The target was a bacterial SCP2 domain-containing protein.

Target sequence: MEDRMAYKFLSEDWIKAYAEEWNKNEKLMNDLKNFSASIKYYVEGKENDAVELIIEKGKAVSAGKADPNKRYDFELWASLENWKKLATGEMGPRAAMLTKRLKFKGSMITAMKYMGAFEESLKMMGRVPTVWDV

Starting nanobody, numbered sequentially along the chain: QVQLVETGGGLVQAGGSLRLSCAASGNVPRNVAMGWYRQAPGKQRELVAAISRSGKTAYADSVQGRFTISRDNAKNAVYLQMNSLTPEDTAVYFCNAITEYVDAGDDLFDYWGQGTQVTVSS

Co-folded model of the target and the binder:
Amino acid sequence: MEDRMAYKFLSEDWIKAYAEEWNKNEKLMNDLKNFSASIKYYVEGKENDAVELIIEKGKAVSAGKADPNKRYDFELWASLENWKKLATGEMGPRAAMLTKRLKFKGSMITAMKYMGAFEESLKMMGRVPTVWDV
Amino acid sequence: QVQLVETGGGLVQAGGSLRLSCAASGNVPRNVAMGWYRQAPGKQRELVAAISRSGKTAYADSVQGRFTISRDNAKNAVYLQMNSLTPEDTAVYFCNAITEYVDAGDDLFDYWGQGTQVTVSS
């Protein structure tokens, strides 16, 4: 059993590891082959520590700290507890948005088209070795 | 306060066509996208087609080229023209109106119709 480096949830190192997992997920990338967007993620109350992921035609092409002066196509934020539920699939993203457990800024018609891939991307967070104490 | 009413469902032979209509009544926000979902027995509800206020569309891969979504913003109505139907299109079809763009903490408008059955016989 190999113990891999664990990353603080939604840290710069975490989102870079997440982007690597994204690019190993052939089904996700294919389902998103017509999707390009900038995405900002943070834990509610910690927006200054936000990270970004840049997707071009389904591939993660850049990941790092979010730029406070940049406009993102999508922003996602939630409490740490709700992030854990989304990452395990205990809670789906549409239901979470309706109850404000996942807060969201962006185009809903785009999210509707790609909702299955969006849900898979959130569950894929569980593939990153993560320290949830942020 | 908001009610979505679907019409146009029914029984049709494979290869045939149906047109679904959905009208929203009540105080519908201007910033909603409208669309159609379907649910077959034992399956999860899936998007069929969606359309923005400005007319930008999205389609499920399985219906692309066979189905056409349109809307009438003045009537708060959305339509689904379904051509070249197959038994795999058999499902309850639901109309949905949802906030088109969500900005920082806005309430999400998300309303559903009761559904209309579409049955495609072989």
């Amino acid at each position: 059993m190999e113990d891999r480096m664990a990353y603080k949830f939604l840290s710069e190192d975490w989102i870079k590891a997440y982007a690597e997992e994204w690019n190993k997920n052939e089904k996700l990338m294919n389902d998103l082959k017509n999707f390009s967007a900038s995405i900002k993620y943070y834990v509610e109350g910690k927006e200054n520590d936000a990270v970004e992921l840049i997707i071009e035609k389904g591939k993660a092409v850049s990941a790092g700290k979010a730029d406070p002066n940049k406009r993102y196509d999508f922003e996602l934020w939630a409490s740490l507890e709700n992030w854990k539920k989304l990452a395990t699939g205990e809670m789906g993203p549409r239901a979470a948005m309706l109850t404000k457990r996942l807060k969201f800024k962006g185009s809903m018609i785009t999210a509707m088209k790609y909702m299955g891939a969006f849900e898979e991307s959130l569950k894929m967070m569980g593939r990153v070795p993560t320290v949830w104490d942020v | 306060q908001v009610q979505l009413v679907e019409t146009g469902g029914g029984l049709v032979q494979a290869g045939g066509s149906l047109r679904l209509s959905c009208a929203a009544s009540g105080n519908v926000p201007r910033n909603v996208a409208m669309g159609w979902y379907r649910q077959a027995p034992g399956k999860q509800r899936e998007l069929v087609a969606a359309i923005s206020r400005s007319g930008k569309t999205a389609y499920a891969d399985s219906v692309q080229g066979r189905f056409t979504i349109s809307r009438d913003n003045a009537k708060n109505a959305v339509y689904l023209q379904m051509n070249s139907l197959t038994p795999e299109d058999t499902a309850v079809y639901f109309c949905n109106a949802i906030t088109e763009y969500v900005d920082a903490g806005d309430d999400l408008f998300d309303y559903w119709g009761q559904g209309t059955q579409v049955t495609v016989s072989s």

All structures described here, and every gain, loss or tie in affinity, were computed rather than measured.

The first step, I51V, left predicted affinity about the same. Ile51, in CDR2 of the binder, only grazed the target's Ile109, and the slightly shorter valine did likewise. With so little contact, the missing carbon probably had little to contribute. The starting design remained the baseline.

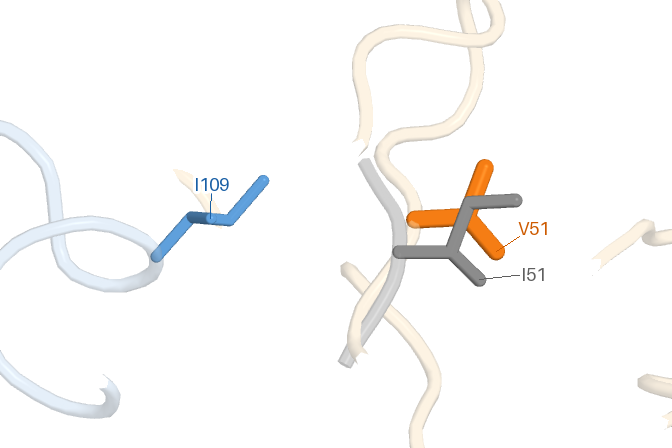
The I51V mutation beside target Ile109, with the old side chain in gray, the new one in orange and the target residue in blue. Only one of the repeated predictions is pictured each time, with dashes for its possible hydrogen bonds; the text follows the consensus of the predictions, so the two can differ.

The CDR2 pair S52Q/K56F ranked about level with the baseline. Ser52 and Lys56 had lain at the fringe of the target's Ile109, whereas Gln52 and Phe56 both packed against it, as did the binder's Ala58. An aromatic ring is a reasonable partner for isoleucine, but the added packing brought no computed advantage, and neither mutation was kept.

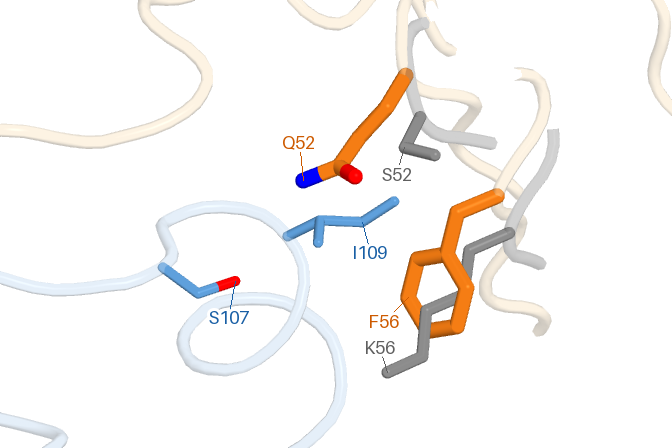
The S52Q/K56F mutations with target Ser107 and Ile109.

With A104G, in CDR3, predicted affinity increased. The binder's Ala104 had merely brushed the target's Trp77. Its replacement, glycine, formed a hydrogen bond from its own backbone to that of the target's Phe104, a strand residue. Since glycine has no side chain to offer, the benefit plausibly came from a change in how the loop lay against the target. This design became the baseline.

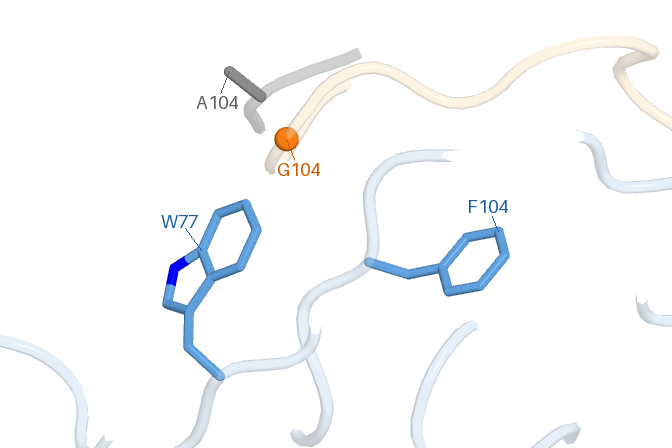
The A104G mutation with target Trp77 and Phe104.

Next came D107P/L108A, also in CDR3, which was favored by the calculation. Asp107 had formed a salt bridge with the target's Lys100, a residue that Pro107 hardly reached. Leu108 had rested on the target's Leu98 and Met108, and Ala108 kept only the Leu98 contact.

Elsewhere, the binder's Ala50, Ala58 and Ile98 gained packing on target Met112, Ile109 and Leu98, respectively. Binder Ile98 lost its packing on target Met108, Glu100 lost its backbone hydrogen bond to the same residue, and Tyr101 came away from target Lys105. Proline restricts the backbone and alanine frees space, so the pair may have let the binder settle differently on the hydrophobic helical surface. Their separate effects were unknown, and both were carried forward.

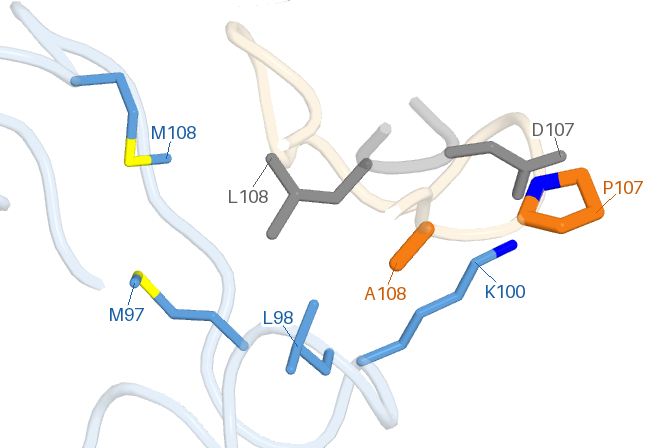
The D107P/L108A mutations with target Met97, Leu98, Lys100 and Met108.

D110E made no appreciable difference to the ranking. Like the aspartate it replaced in CDR3, Glu110 formed a salt bridge with the target's Arg94 and leaned on its Leu98. The binder's Val102 gained contact with target Lys100, while its Asn96 lost a hydrogen bond to Arg94. Either acid seemed able to pair with the long, flexible arginine. The baseline kept Asp110.

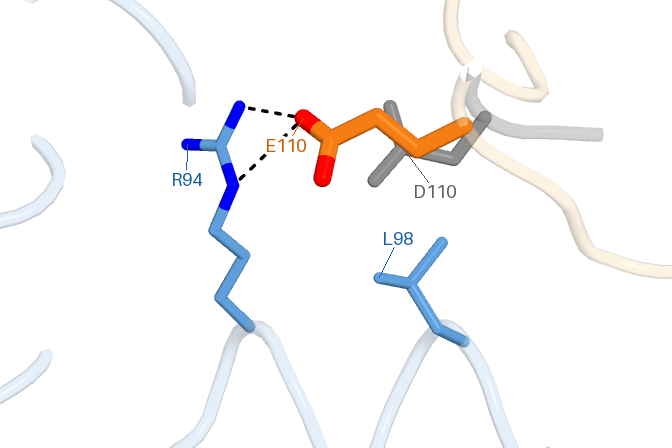
The D110E mutation with target Arg94 and Leu98.

K56L/D103I was predicted to diminish binding sharply. In CDR2, Leu56 was as marginal to the target's Ile109 as the lysine had been. In CDR3, Asp103 had been lying against the target's Trp77, but Ile103 found no lasting contact. Exchanging a charged loop residue for a branched hydrophobic one without burying it could have been costly, although the effect could not be separated from that of K56L. The pair was discarded.

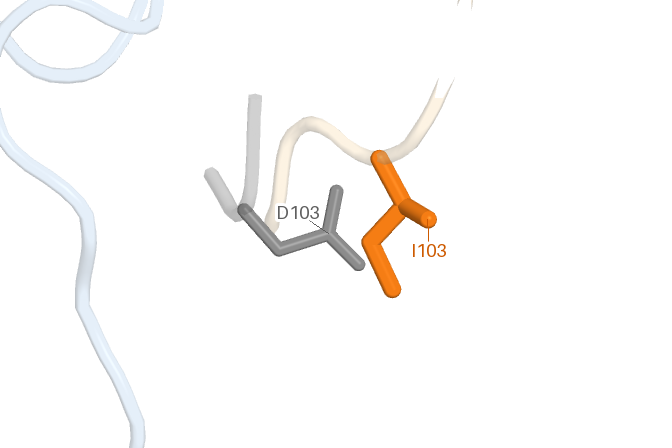
The D103I mutation, with the old binder superimposed on the new pose.

The CDR3 combination E100S/D103W ranked far lower than the baseline. Glu100 had only skimmed the target's Gly106 and Met108, and Ser100 skimmed Met108 alone. Trp103 preserved the packing on target Trp77, but the binder's Val102 lost contact with target Met97, and its Ala108 with target Leu98. The bulky ring, the loss of negative charge, or both may have unsettled the loop's hold on that hydrophobic patch. The baseline was unchanged.

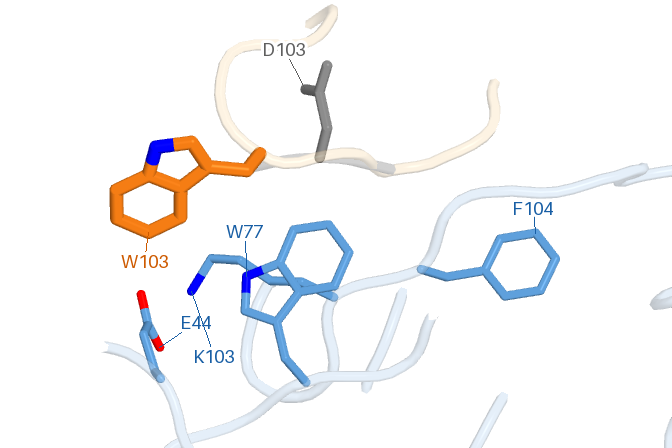
The D103W mutation with target Glu44, Trp77, Lys103 and Phe104.

The calculation was essentially indifferent to Y59Q. This CDR2 position hydrogen-bonded to the target's Lys113 through its backbone, whether it held tyrosine or glutamine. A main-chain bond can survive a change of side chain, which probably accounted for the tie. Tyr59 stayed.

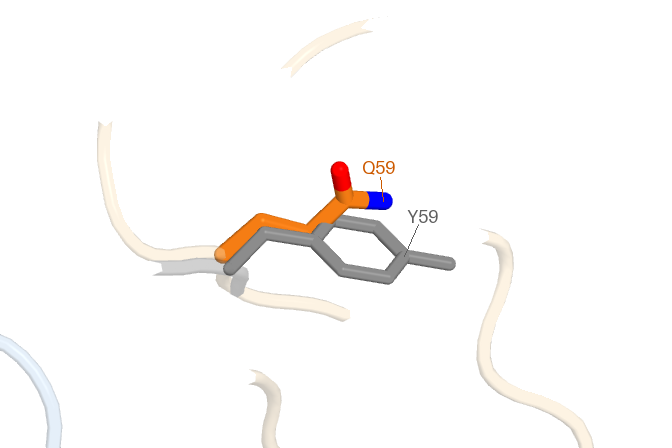
Close-up of the Y59Q mutation in the binder.

G104Q produced a large increase in predicted affinity. In the current baseline, the binder's Gly104 had only slight contact with the target's Lys100 and Lys103, whereas Gln104 made a backbone hydrogen bond to Lys100. The binder's Ile98 also gained packing on target Arg94 and its Val102 on target Met108, while Asp103 left target Trp77.

Because both glycine and the larger glutamine had improved on their predecessors, small size could not be what this position required. A better placement of CDR3 as a whole was the more likely explanation. The Gln104 design became the baseline.

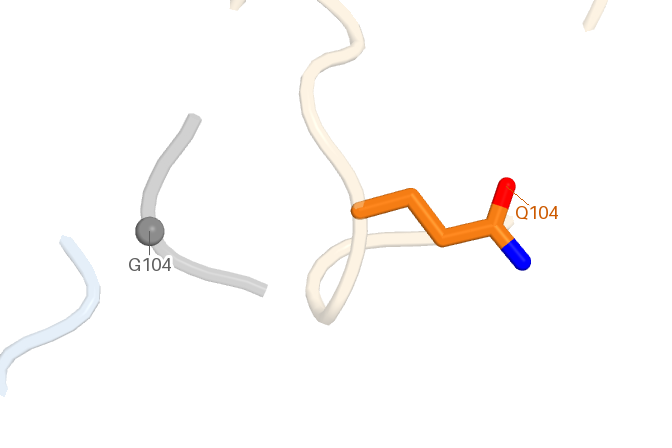
The G104Q mutation, with the old binder overlaid on the new pose.

S52A/Q104G was markedly inferior by the score. In CDR2, Ala52 packed on the target's Ile109, which the serine had scarcely met. In CDR3, the return to glycine removed the backbone hydrogen bond to target Lys100. The binder also lost Asp61's hydrogen bond to target Asn34, Ile98's packing on target Arg94 and Val102's packing on target Phe104. Given the previous step, the reversal at position 104 was the likelier cause, and any benefit from Ala52 did not offset it. Neither mutation was retained.

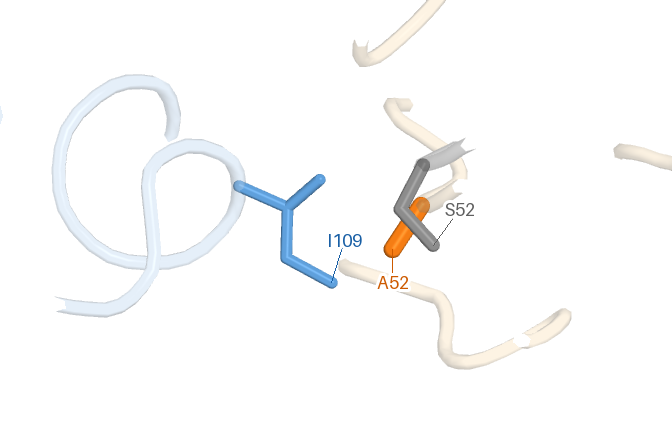
The S52A mutation beside target Ile109.

The CDR3 pair N96D/V102F was predicted to boost binding. Asn96 had hydrogen-bonded to the target's Arg94, and the similarly shaped but negative Asp96 made this a salt bridge. Val102 had packed on target Met97, Phe104 and Met108. The binder's new Phe102 kept both methionines and exchanged Phe104 for Leu98. Its Ile98 regained target Met108 and its Asp106 made a backbone hydrogen bond to target Lys100, though Asp61 lost its bond to target Asn34.

Both mutations made chemical sense, with an acid facing arginine and a broad ring lying among pliable methionines, but neither was tested alone. They entered the baseline together.

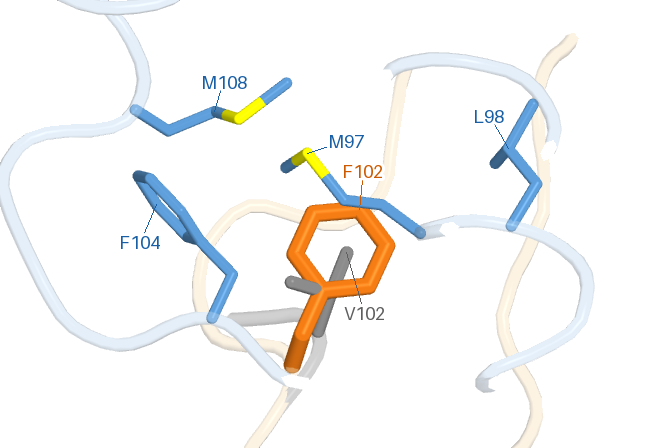
The V102F mutation with target Met97, Leu98, Phe104 and Met108.

Predicted affinity decreased steeply with Y59D/I98T. In CDR2, Asp59 maintained the backbone hydrogen bond to the target's Lys113. In CDR3, Ile98 had reached across target Arg94, Leu98, Met108 and Met112, whereas the smaller, polar Thr98 held only Met112. Lost hydrophobic packing at the center of the site was the most plausible cause, although the new charge at position 59 could also have contributed. The pair was dropped.

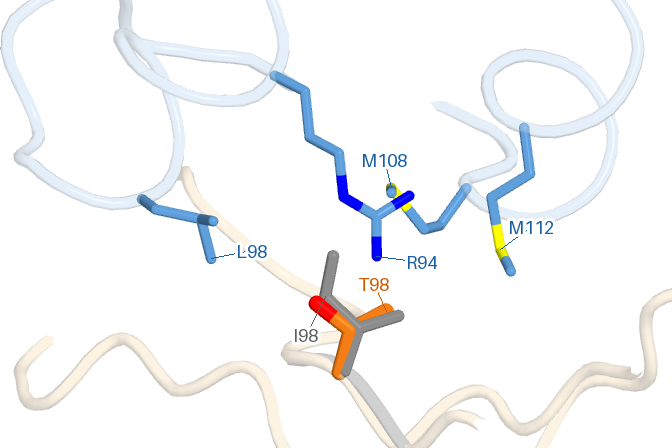
The I98T mutation with target Arg94, Leu98, Met108 and Met112.

The single CDR3 mutation A108W was strongly disfavored by the calculation. Ala108 had packed only on the target's Leu98. Tryptophan extended this to target Met97 and Lys100 and hydrogen-bonded to the Met97 backbone. However, the binder's Ile98 and Phe102 both lost Leu98, and its Asp103 lost target Lys105. The large ring seemed to win its own contacts by displacing its neighbors, a reading consistent with the earlier gain when leucine gave way to alanine alongside D107P. Ala108 was kept.

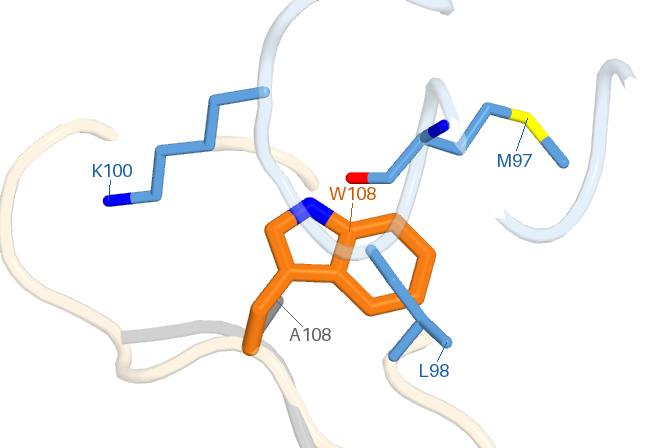
The A108W mutation with target Met97, Leu98 and Lys100.

I51L/E100D ranked much lower, despite being chemically conservative. Position 51 in CDR2 remained at the edge of the target's Ile109, and position 100 in CDR3 at the edge of its Met108. The only new contact was packing of the binder's Ser52 on Ile109. These contacts did not explain the drop, and the baseline stood.

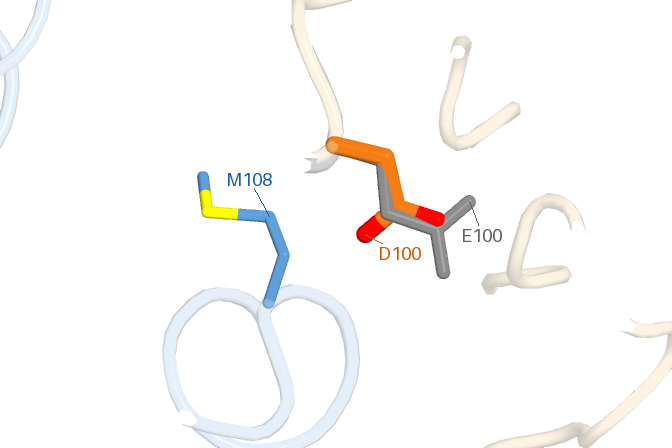
The E100D mutation beside target Met108.

T99V was far inferior by the score. Threonine and valine at this CDR3 position both made only glancing contact with the target's Met108, though the binder's Asp103 lost its packing on target Lys105. The two side chains are nearly the same shape, so the threonine hydroxyl may have helped to organize the loop, but the interface contacts offered little explanation. The mutation was not adopted.

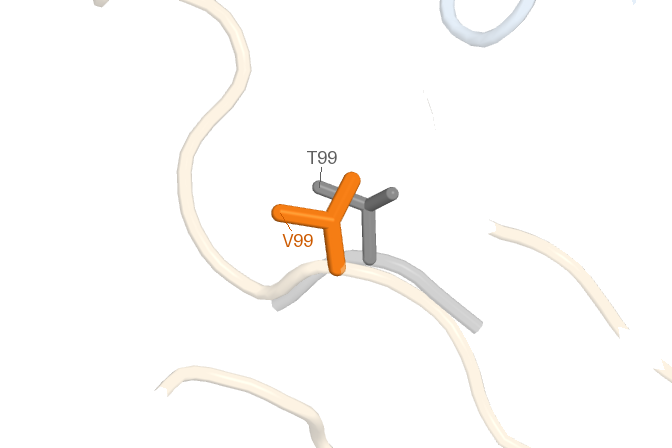
Close-up of the T99V mutation in the binder.

The best design overall was the baseline established by N96D/V102F. Relative to the start it carried N96D/V102F/A104Q/D107P/L108A, all in CDR3. It ranked far higher than the starting nanobody, and its interface was predicted with confidence.

Final sequence: QVQLVETGGGLVQAGGSLRLSCAASGNVPRNVAMGWYRQAPGKQRELVAAISRSGKTAYADSVQGRFTISRDNAKNAVYLQMNSLTPEDTAVYFCDAITEYFDQGDPAFDYWGQGTQVTVSS

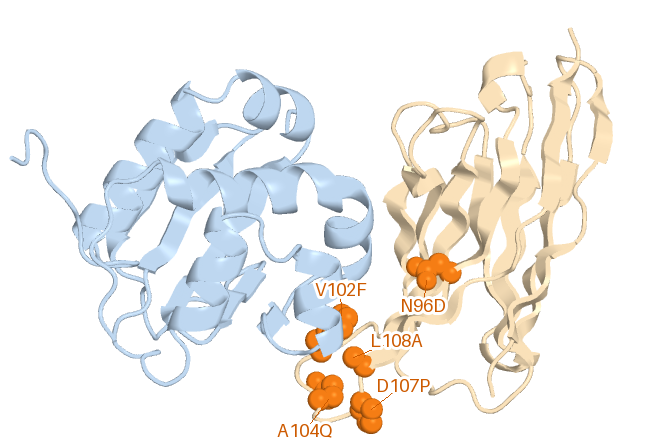
The whole final complex, with the target in pale blue, the binder in pale orange and the side chains that differ from the start as orange spheres.

Taken together, the predictions favored a binder that covered the target's hydrophobic helical patch of Met97, Leu98, Met108 and Met112. In the binder, this meant a branched hydrophobic residue at 98, an aromatic ring at 102 and a small side chain at 108, following Pro107. Acids at binder positions 96 and 110 paired with the target's Arg94, with aspartate or glutamate serving about equally at 110. Glutamine was the preferred residue at binder position 104, although in the final model it was Asp106 whose backbone bonded to the target's Lys100.

The framework and CDR2 supplied the rest of the modelled interface. The binder's Tyr37 hydrogen-bonded to target Arg94, and Tyr37, Leu47, Ala50 and Ala58 together covered target Ile109, Met112 and Lys113. That lysine also engaged the binder's Asp61 and the backbone of its Tyr59. Extra packing on Ile109 from binder positions 52 and 56 earned no predicted gain.

The calculations argued against tryptophan at binder position 108 and valine at 99. Less certainly, because these came in pairs, they also argued against a small polar residue at 98, hydrophobic replacements for Asp103 and shortening of Glu100. They favored keeping CDR3 well seated as a whole over adding contacts at any single residue.